# Minibinder variants against a bacterial YgiT-type zinc finger protein

The binder covered a helical surface toward the C-terminal end of the target, a bacterial YgiT-type zinc finger protein. There, leucine, methionine and aromatic side chains lay among lysines and arginines, and the starting design met them with its second and third helices.

Target sequence (possibly a single domain): MCIDHSMTCRCGKGSASFNFKEELMPVEVVNRLYCPQCSGEVKYDASAMLEDNGWIIEYDMDVVRFMGQRLPGKNITPEFMFDEGYCTWRGVYPTDHIDSVREREELVKLSKINQKKYLEEFKKWGIERMNRLNKAGWRKAREN

Starting binder, 71 residues: SSPLERFIRLVDRLRRTYRRTSVKGLLEFFDRAILIVERVPPKDMPELQRVLEELAGILGAAFDLQRRFGN

The two are predicted to dock like this:
Amino acid sequence: MCIDHSMTCRCGKGSASFNFKEELMPVEVVNRLYCPQCSGEVKYDASAMLEDNGWIIEYDMDVVRFMGQRLPGKNITPEFMFDEGYCTWRGVYPTDHIDSVREREELVKLSKINQKKYLEEFKKWGIERMNRLNKAGWRKAREN
Amino acid sequence: SSPLERFIRLVDRLRRTYRRTSVKGLLEFFDRAILIVERVPPKDMPELQRVLEELAGILGAAFDLQRRFGN
């Protein structure tokens, strides 16, 4: 079961959706989100933060360590949290879920007009989106 | 079974398996789905359309997961 959570940068302009691995880490592990317009002013702390393409996730490491007691012998870092899938972007990049929902809603309009075309265009959309976003170099979680 | 019933079963299978479905598997899903929807009669179109709308969320999640597999 995946838990969804959204967060907005303090500036009010940058938002992200997060995906959480089942119930292993609660949404409270994300303390703050800094968008690219704000992240340059942040005193970066690698023990609590992860940076990706100008976005910074600040974790609440007290919550992370408390919940992480169920993972003995693990050194739980911001990189571990993301790379092992405990807390990632929902999608390829921070706003991806919101953007992709909007794009898919446009595709759904075809489903009432031409069902074959709808499926063909959806297929193209998915492939092109994956290729475009992989080319952009966003951080990837490890395969399970 | 009817074309609509076959399409519903195909979507239900994707819903159960999308977390483990490869890109190749997703492409095979589309190929099969396209062939089936061409045979759905007008009487079943309202339910087909509802299933196609539901499918959008499942496919979105499936494509999102394809990004997860990398180091």

Every structure and outcome here was computed, and none was measured in an experiment. Each mutant was built on and compared with the reference, the best design up to that point. Edited positions always belong to the binder, and the residues they contact belong to the target.

## I34Q and A56L

In helix 2, I34 lay against the target's K116 and L119, while A56 in helix 3 touched F122. Together the edits gave a large predicted loss. The mutant could not be placed reliably on the target, so its contacts were unknown. Glutamine may have spoiled a nonpolar contact, or leucine may have crowded F122.

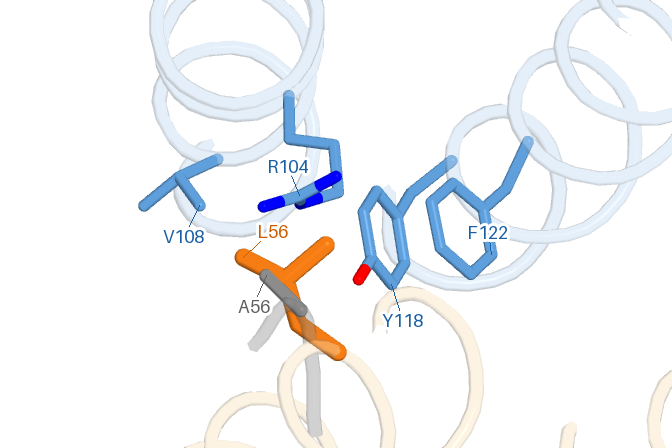
A56L near target R104, V108, Y118 and F122, with the old side chain in gray, the new one in orange and target residues in blue. These views use one predicted model apiece and draw its polar contacts as dashes; the discussion ignores those that don't recur across predictions.

## F30S and Q49E

The ring of F30 in helix 2 sat among L119, F122 and K123, and Q49 in helix 3 touched K112. Predicted affinity decreased sharply. No trustworthy bound arrangement emerged. Stripping a ring from a hydrophobic patch was a plausible cause, although this pair did not separate the edits.

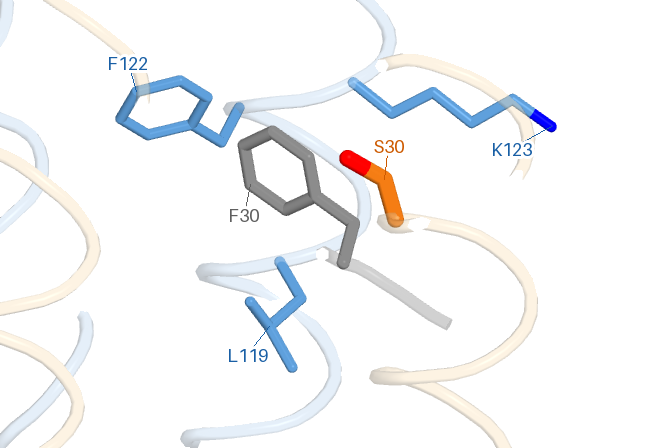
F30S beside target L119, F122 and K123.

## F30W

This edit enlarged the ring facing L119, F122 and K123. The mutant was expected to be a weaker binder. Tryptophan kept those neighbours and added a hydrogen bond to the L119 backbone, but binder M45 lost contact with Q115. The extra bulk may have shifted how the helices sat on the target.

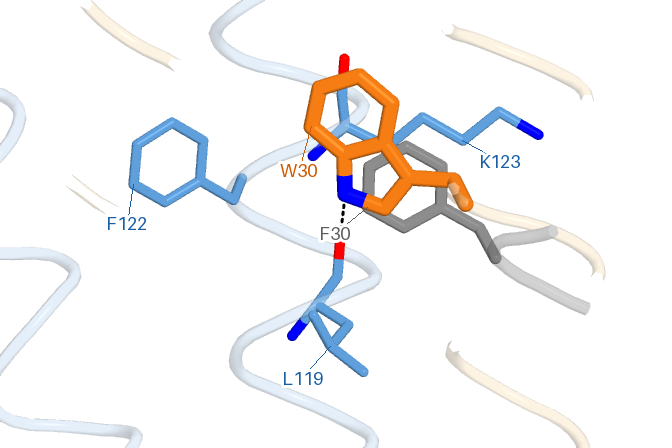
F30W with target L119, F122 and K123.

## F30Q

Here a flexible, polar amide replaced the ring resting on L119, F122 and K123. The predicted effect was strongly negative, and the binder's placement became uncertain. As a lone edit, it suggested that the interface depended on the nonpolar surface of F30.

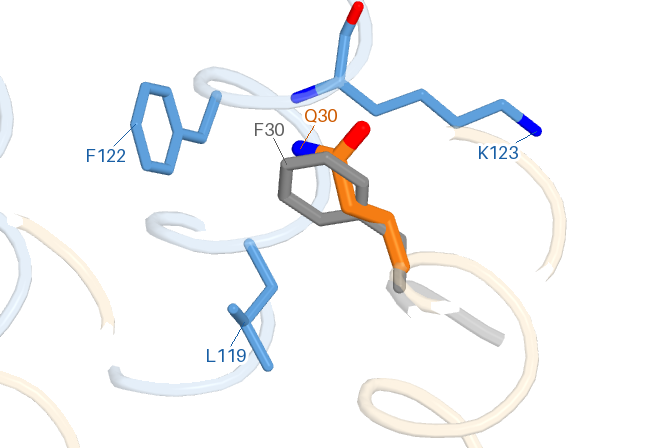
F30Q next to target L119, F122 and K123.

## F30Q and R68Y

The same removal of the ring from L119, F122 and K123 was paired with an edit at R68, which grazed A141 through N144 from the end of helix 3. The combination was predicted to weaken binding greatly, and it yielded no dependable complex. F30Q alone had been enough for such a loss, and tyrosine did not rescue it. The starting design remained the reference.

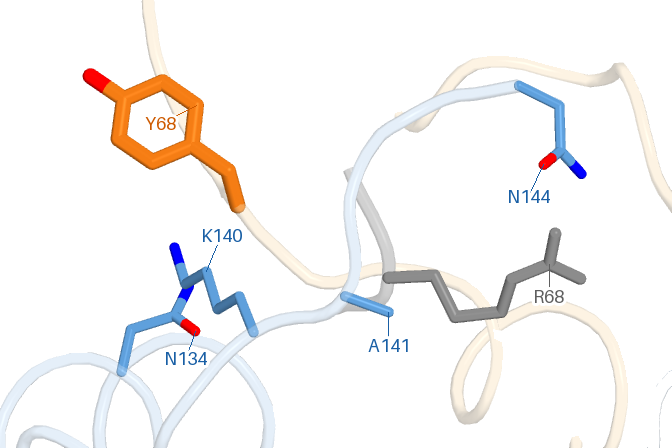
R68Y, laid onto the earlier design's pose, near target N134, K140, A141 and N144.

## L65H

L65, late in helix 3, had no consistent contact with the target. With histidine there, predicted affinity increased, and this mutant became the reference.

H65 itself only brushed E143. Elsewhere, binder Q49 gained contact and a hydrogen bond with S111, and binder R67 bonded to the L133 backbone. Binder M45 and L48 left Q115, and binder Q66 left M130. A polar residue may have suited this edge position better than leucine, but its own contact hardly explained the result.

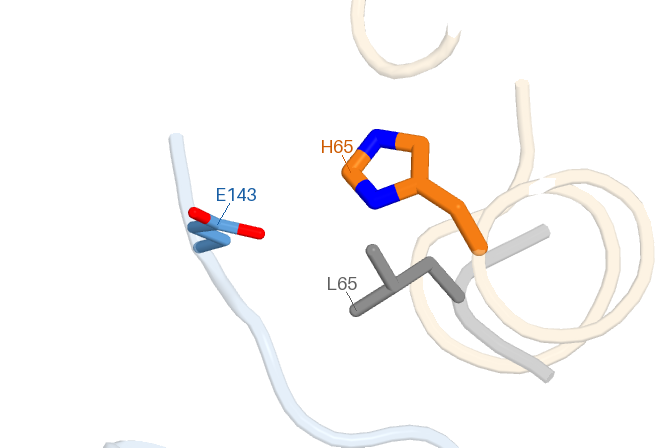
L65H near target E143.

## Q49L and R67I

Q49 hydrogen-bonded to S111 and touched K112. Farther along helix 3, R67 lay against V92, L133, W138 and the like-charged K140, with hydrogen bonds to N134 and the backbones of L133 and W138. The pair was predicted to strengthen binding, and both edits were carried forward.

L49 now touched Q115. I67 nestled among V92, R129, M130 and L133, with a backbone hydrogen bond to K140. Binder M45 and Q66 regained their contacts and binder F63 reached F122, while binder A56 lost a backbone bond to R104. Isoleucine plausibly suited the largely nonpolar pocket and relieved repulsion from K140, though neither edit was tested alone.

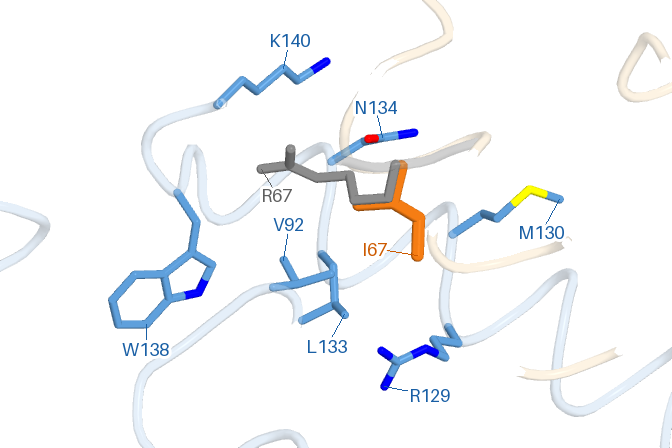
R67I among target V92, R129, M130, L133, N134, W138 and K140.

## E38Q

E38 in helix 2 leaned on K116 and formed a salt bridge with it. Predicted affinity was essentially unchanged, so the edit was not kept. Glutamine preserved the contact without the charge pair, which implied that this salt bridge contributed little.

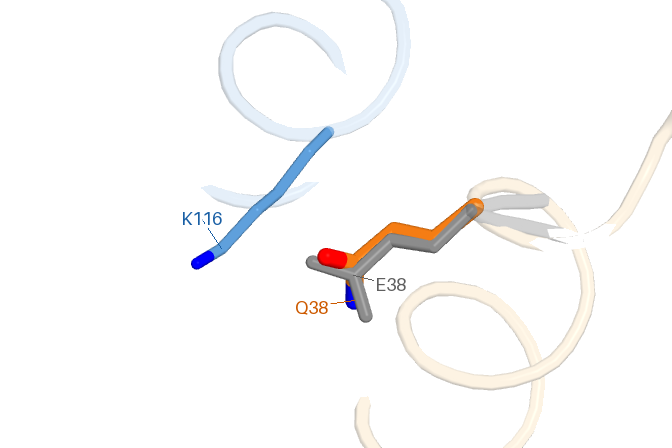
E38Q beside target K116.

## L52N and L59K

In helix 3, L52 contacted S111, Q115 and Y118, with a backbone hydrogen bond to Y118, and L59 touched F122. The result was a predicted loss, and the reference stood.

N52 made only a hydrogen bond to Q115, while K59 bonded to Y118 and lay along Y118 and F122. Among other shifts, binder A56 lost F122 and binder E53 lost V108. The new bonds probably did not repay the lost packing and the cost of taking polar groups out of water.

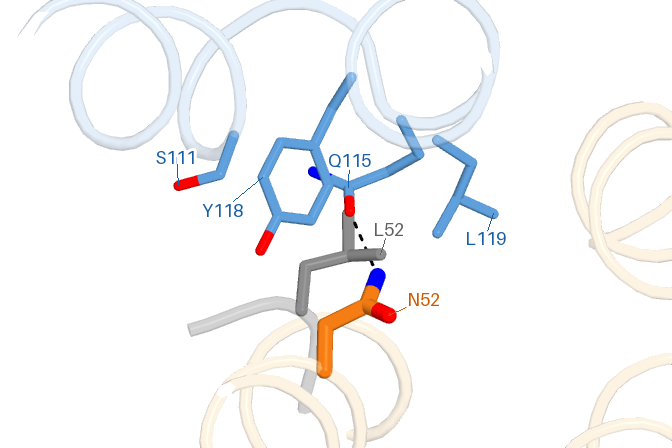
L52N with target S111, Q115, Y118 and L119.

## M45L and G60Y

M45, early in helix 3, touched Q115, and G60 made only glancing contact with R104 and F122. Predicted affinity decreased, and both edits were dropped.

L45 kept Q115, and Y60 reached S100, R104 and W125. A few other contacts formed, but binder L52 lost S111 and its bond to Y118, and binder E53 lost V108. A large ring in place of glycine may have levered the helix out of position.

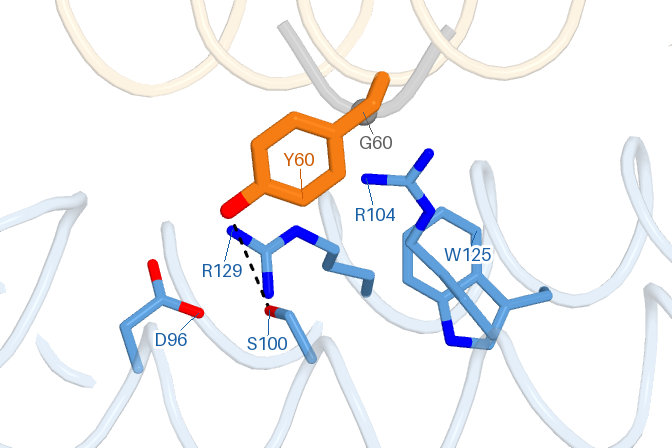
G60Y near target D96, S100, R104, W125 and R129.

## N71E

N71, in the binder's terminal loop, lightly touched K140. The predicted effect was neutral, leaving the reference in place. Glutamate found no lasting partner despite the nearby lysine, perhaps because chain ends tend to be mobile.

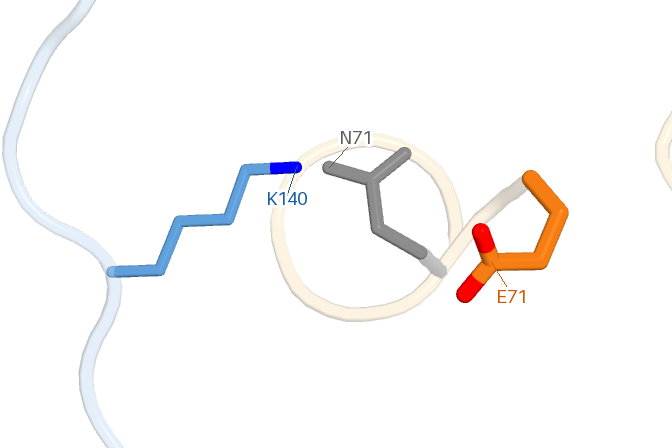
N71E near target K140.

## A56S and R68F

A56 touched F122, and R68 now rested on the target's loop residue G91 and hydrogen-bonded to its backbone. This mutant was expected to bind about as well as the reference and was set aside.

S56 still met F122, and F68 spread over G91, V92 and K140, while binder H65 lost a hydrogen bond to E143. Serine was probably small enough to fit, and the ring's contacts may have offset the missing bonds.

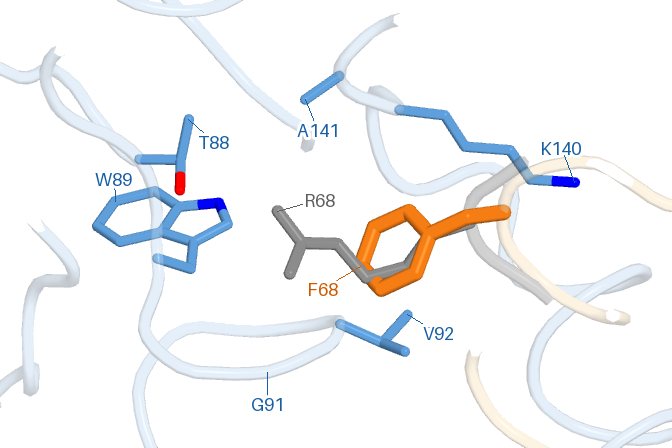
R68F among target T88, W89, G91, V92, K140 and A141.

## F7W and R68G

F7 in helix 1 only skimmed L119, and R68 held its bond to the G91 backbone. These edits were predicted to weaken binding, and neither was retained.

W7 made firmer contact with L119, but G68 merely grazed K140. Binder R19 lost its salt bridge to E143, and binder F69 lost R142. Glycine, which lacks a side chain and favors helices poorly, may have loosened this end of the interface, although F7W could also have contributed.

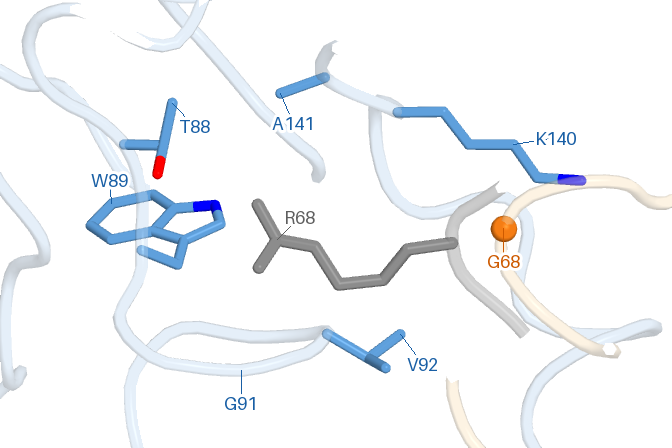
R68G near target T88, W89, G91, V92, K140 and A141.

## R68F

This time the arginine bonded to G91 was replaced on its own. Predicted affinity held steady, and the reference kept R68. The ring lay against V92 and K140, suggesting that nonpolar contact could stand in for the hydrogen bond.

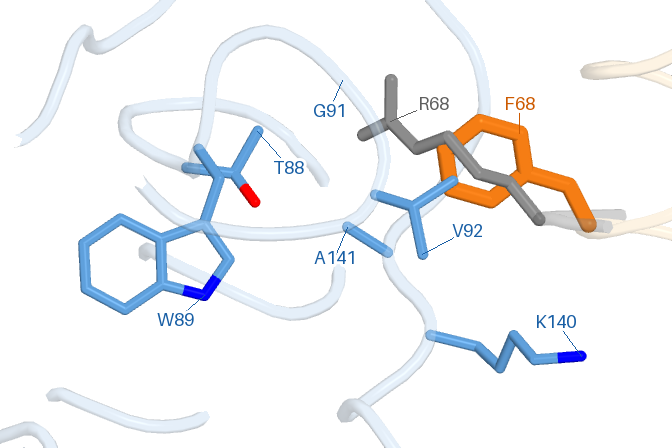
R68F with target T88, W89, G91, V92, K140 and A141.

## E38A

Alanine removed both the charge and most of the side chain with which E38 met K116. No appreciable change in binding was predicted, and the edit was not adopted. A38 had no persistent target contact, further evidence that this position carried little of the interface.

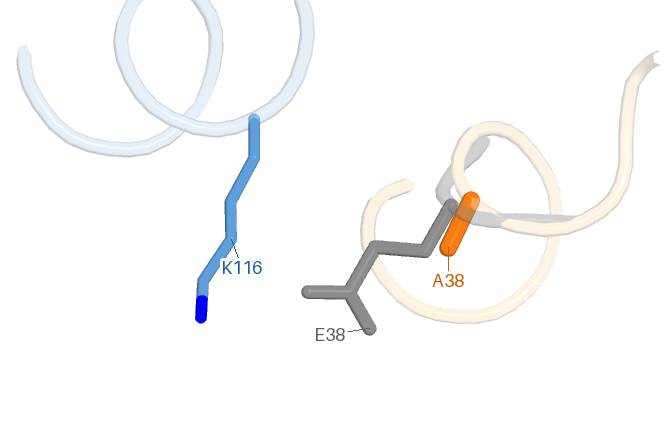
E38A beside target K116.

## F69W

F69, at the end of helix 3, lay against R142 and E143. The larger ring brought neither a predicted gain nor a loss and was not kept. W69 contacted A141 and R142 and bonded to the A141 backbone, apparently an even trade along the target's tail.

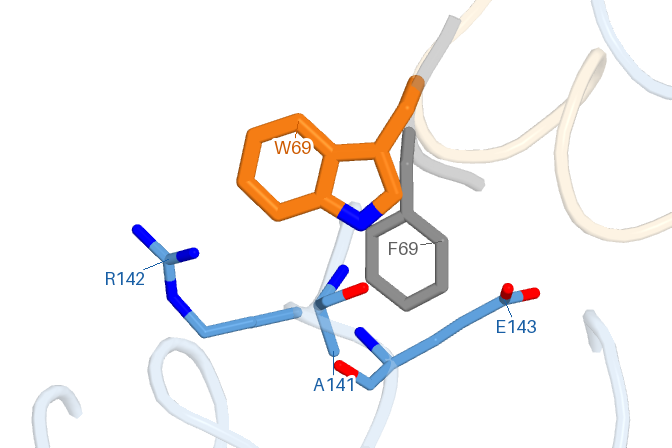
F69W near target A141, R142 and E143.

## E53R and F69Y

E53, midway along helix 3, touched V108, and F69 contacted R142 and E143. The mutant was expected to be a stronger binder and became the reference.

R53 kept V108, though it sat near the like-charged K112. Y69 lay on E143 and hydrogen-bonded to its backbone. Binder R68 gained a bond to the A141 backbone, while binder L49 lost Q115. Better anchoring of the target's tail was a possible reason. The contacts showed no clear benefit from R53, but the two effects were not separated.

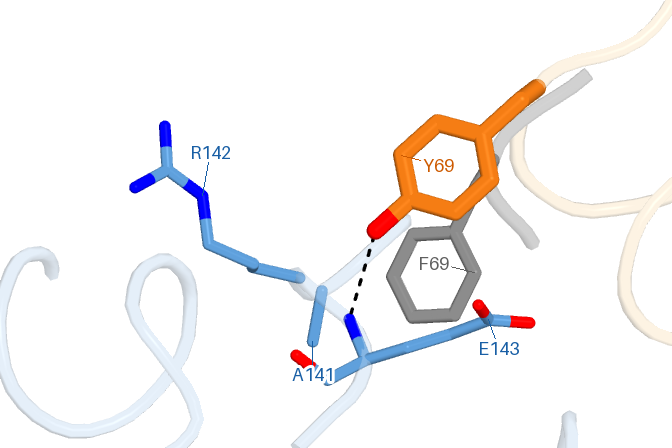
F69Y beside target A141, R142 and E143.

## A33I and F63L

A33 in helix 2 scarcely reached L119, whereas F63 in helix 3 spanned F122, G126 and M130. The predicted effect was negative, so the reference was retained.

I33 met L119, and L63 touched W125, G126 and M130 but not F122. Binder F7 and L52 also gained L119, while binder F30 lost it and binder Q66 lost M130. Isoleucine may have displaced F30, or leucine may have covered the flat surface at G126 less well than a ring.

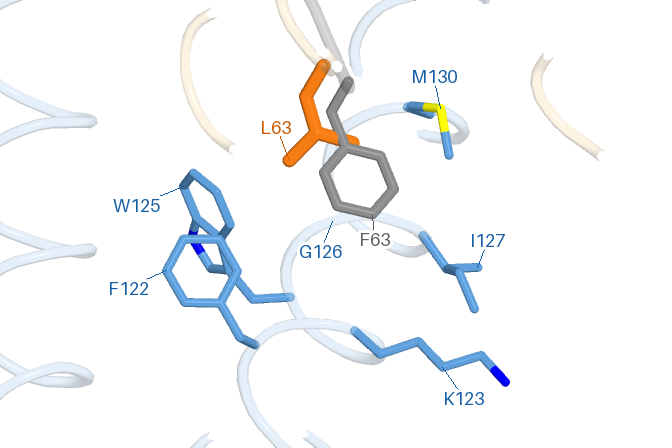
F63L among target F122, K123, W125, G126, I127 and M130.

## I34L

I34 rested against K116 and L119. Its isomer left predicted affinity about where it was and was not carried forward. L34 kept both partners and added E120, while binder D31 lost its salt bridge to K123 and binder V37 lost Q115. Nonpolar character seemed to matter more here than branching.

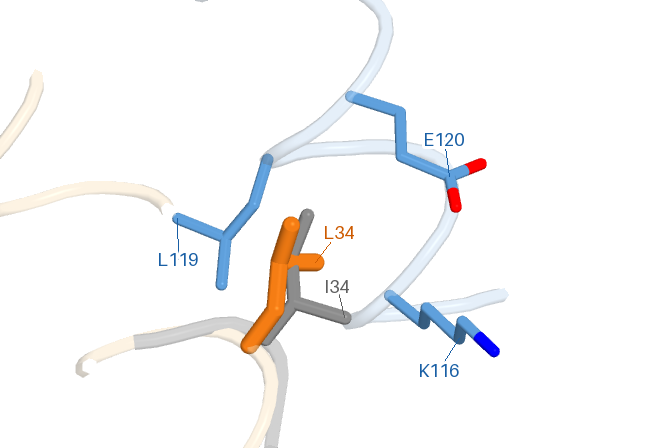
I34L with target K116, L119 and E120.

## The final design and what the predictions favored

The best design was the E53R and F69Y mutant, which also carried L65H, Q49L and R67I. Its predicted affinity was far higher than that of the start.

Final sequence: SSPLERFIRLVDRLRRTYRRTSVKGLLEFFDRAILIVERVPPKDMPELLRVLRELAGILGAAFDHQIRYGN

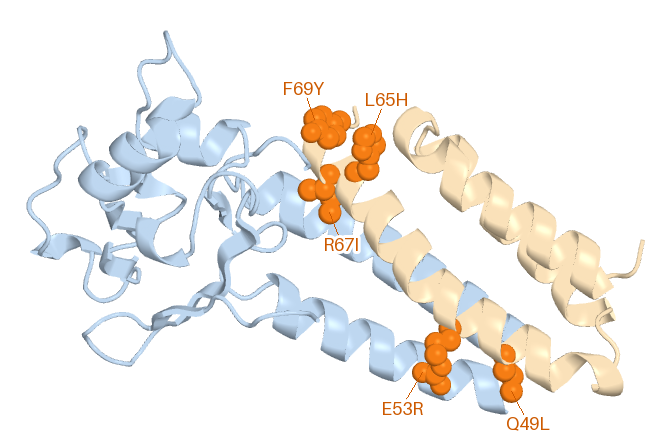
The whole final complex, with the target in pale blue, the binder in pale orange and side chains that differ from the start as orange spheres.

The predictions favored a hydrophobic binder face over the target's Y118, L119, F122 and M130. The clearest preference was for phenylalanine at binder position 30, where tryptophan gave a predicted loss and glutamine a large one. Position 34 accepted isoleucine or leucine. Paired edits suggested, less firmly, keeping leucine at 52 and 59, phenylalanine at 63, and small residues at 33, 56 and 60.

Toward the target's loops, the predictions favored histidine at binder position 65, isoleucine at 67 (tested with L49) and tyrosine at 69 (tested with R53). Position 68 accepted arginine or phenylalanine, and charge at 38 or 71 made little difference. The changes to avoid appeared to be polar replacements for the large hydrophobic residues, extra bulk where the helices lay close to the target, and possibly glycine near the end of helix 3.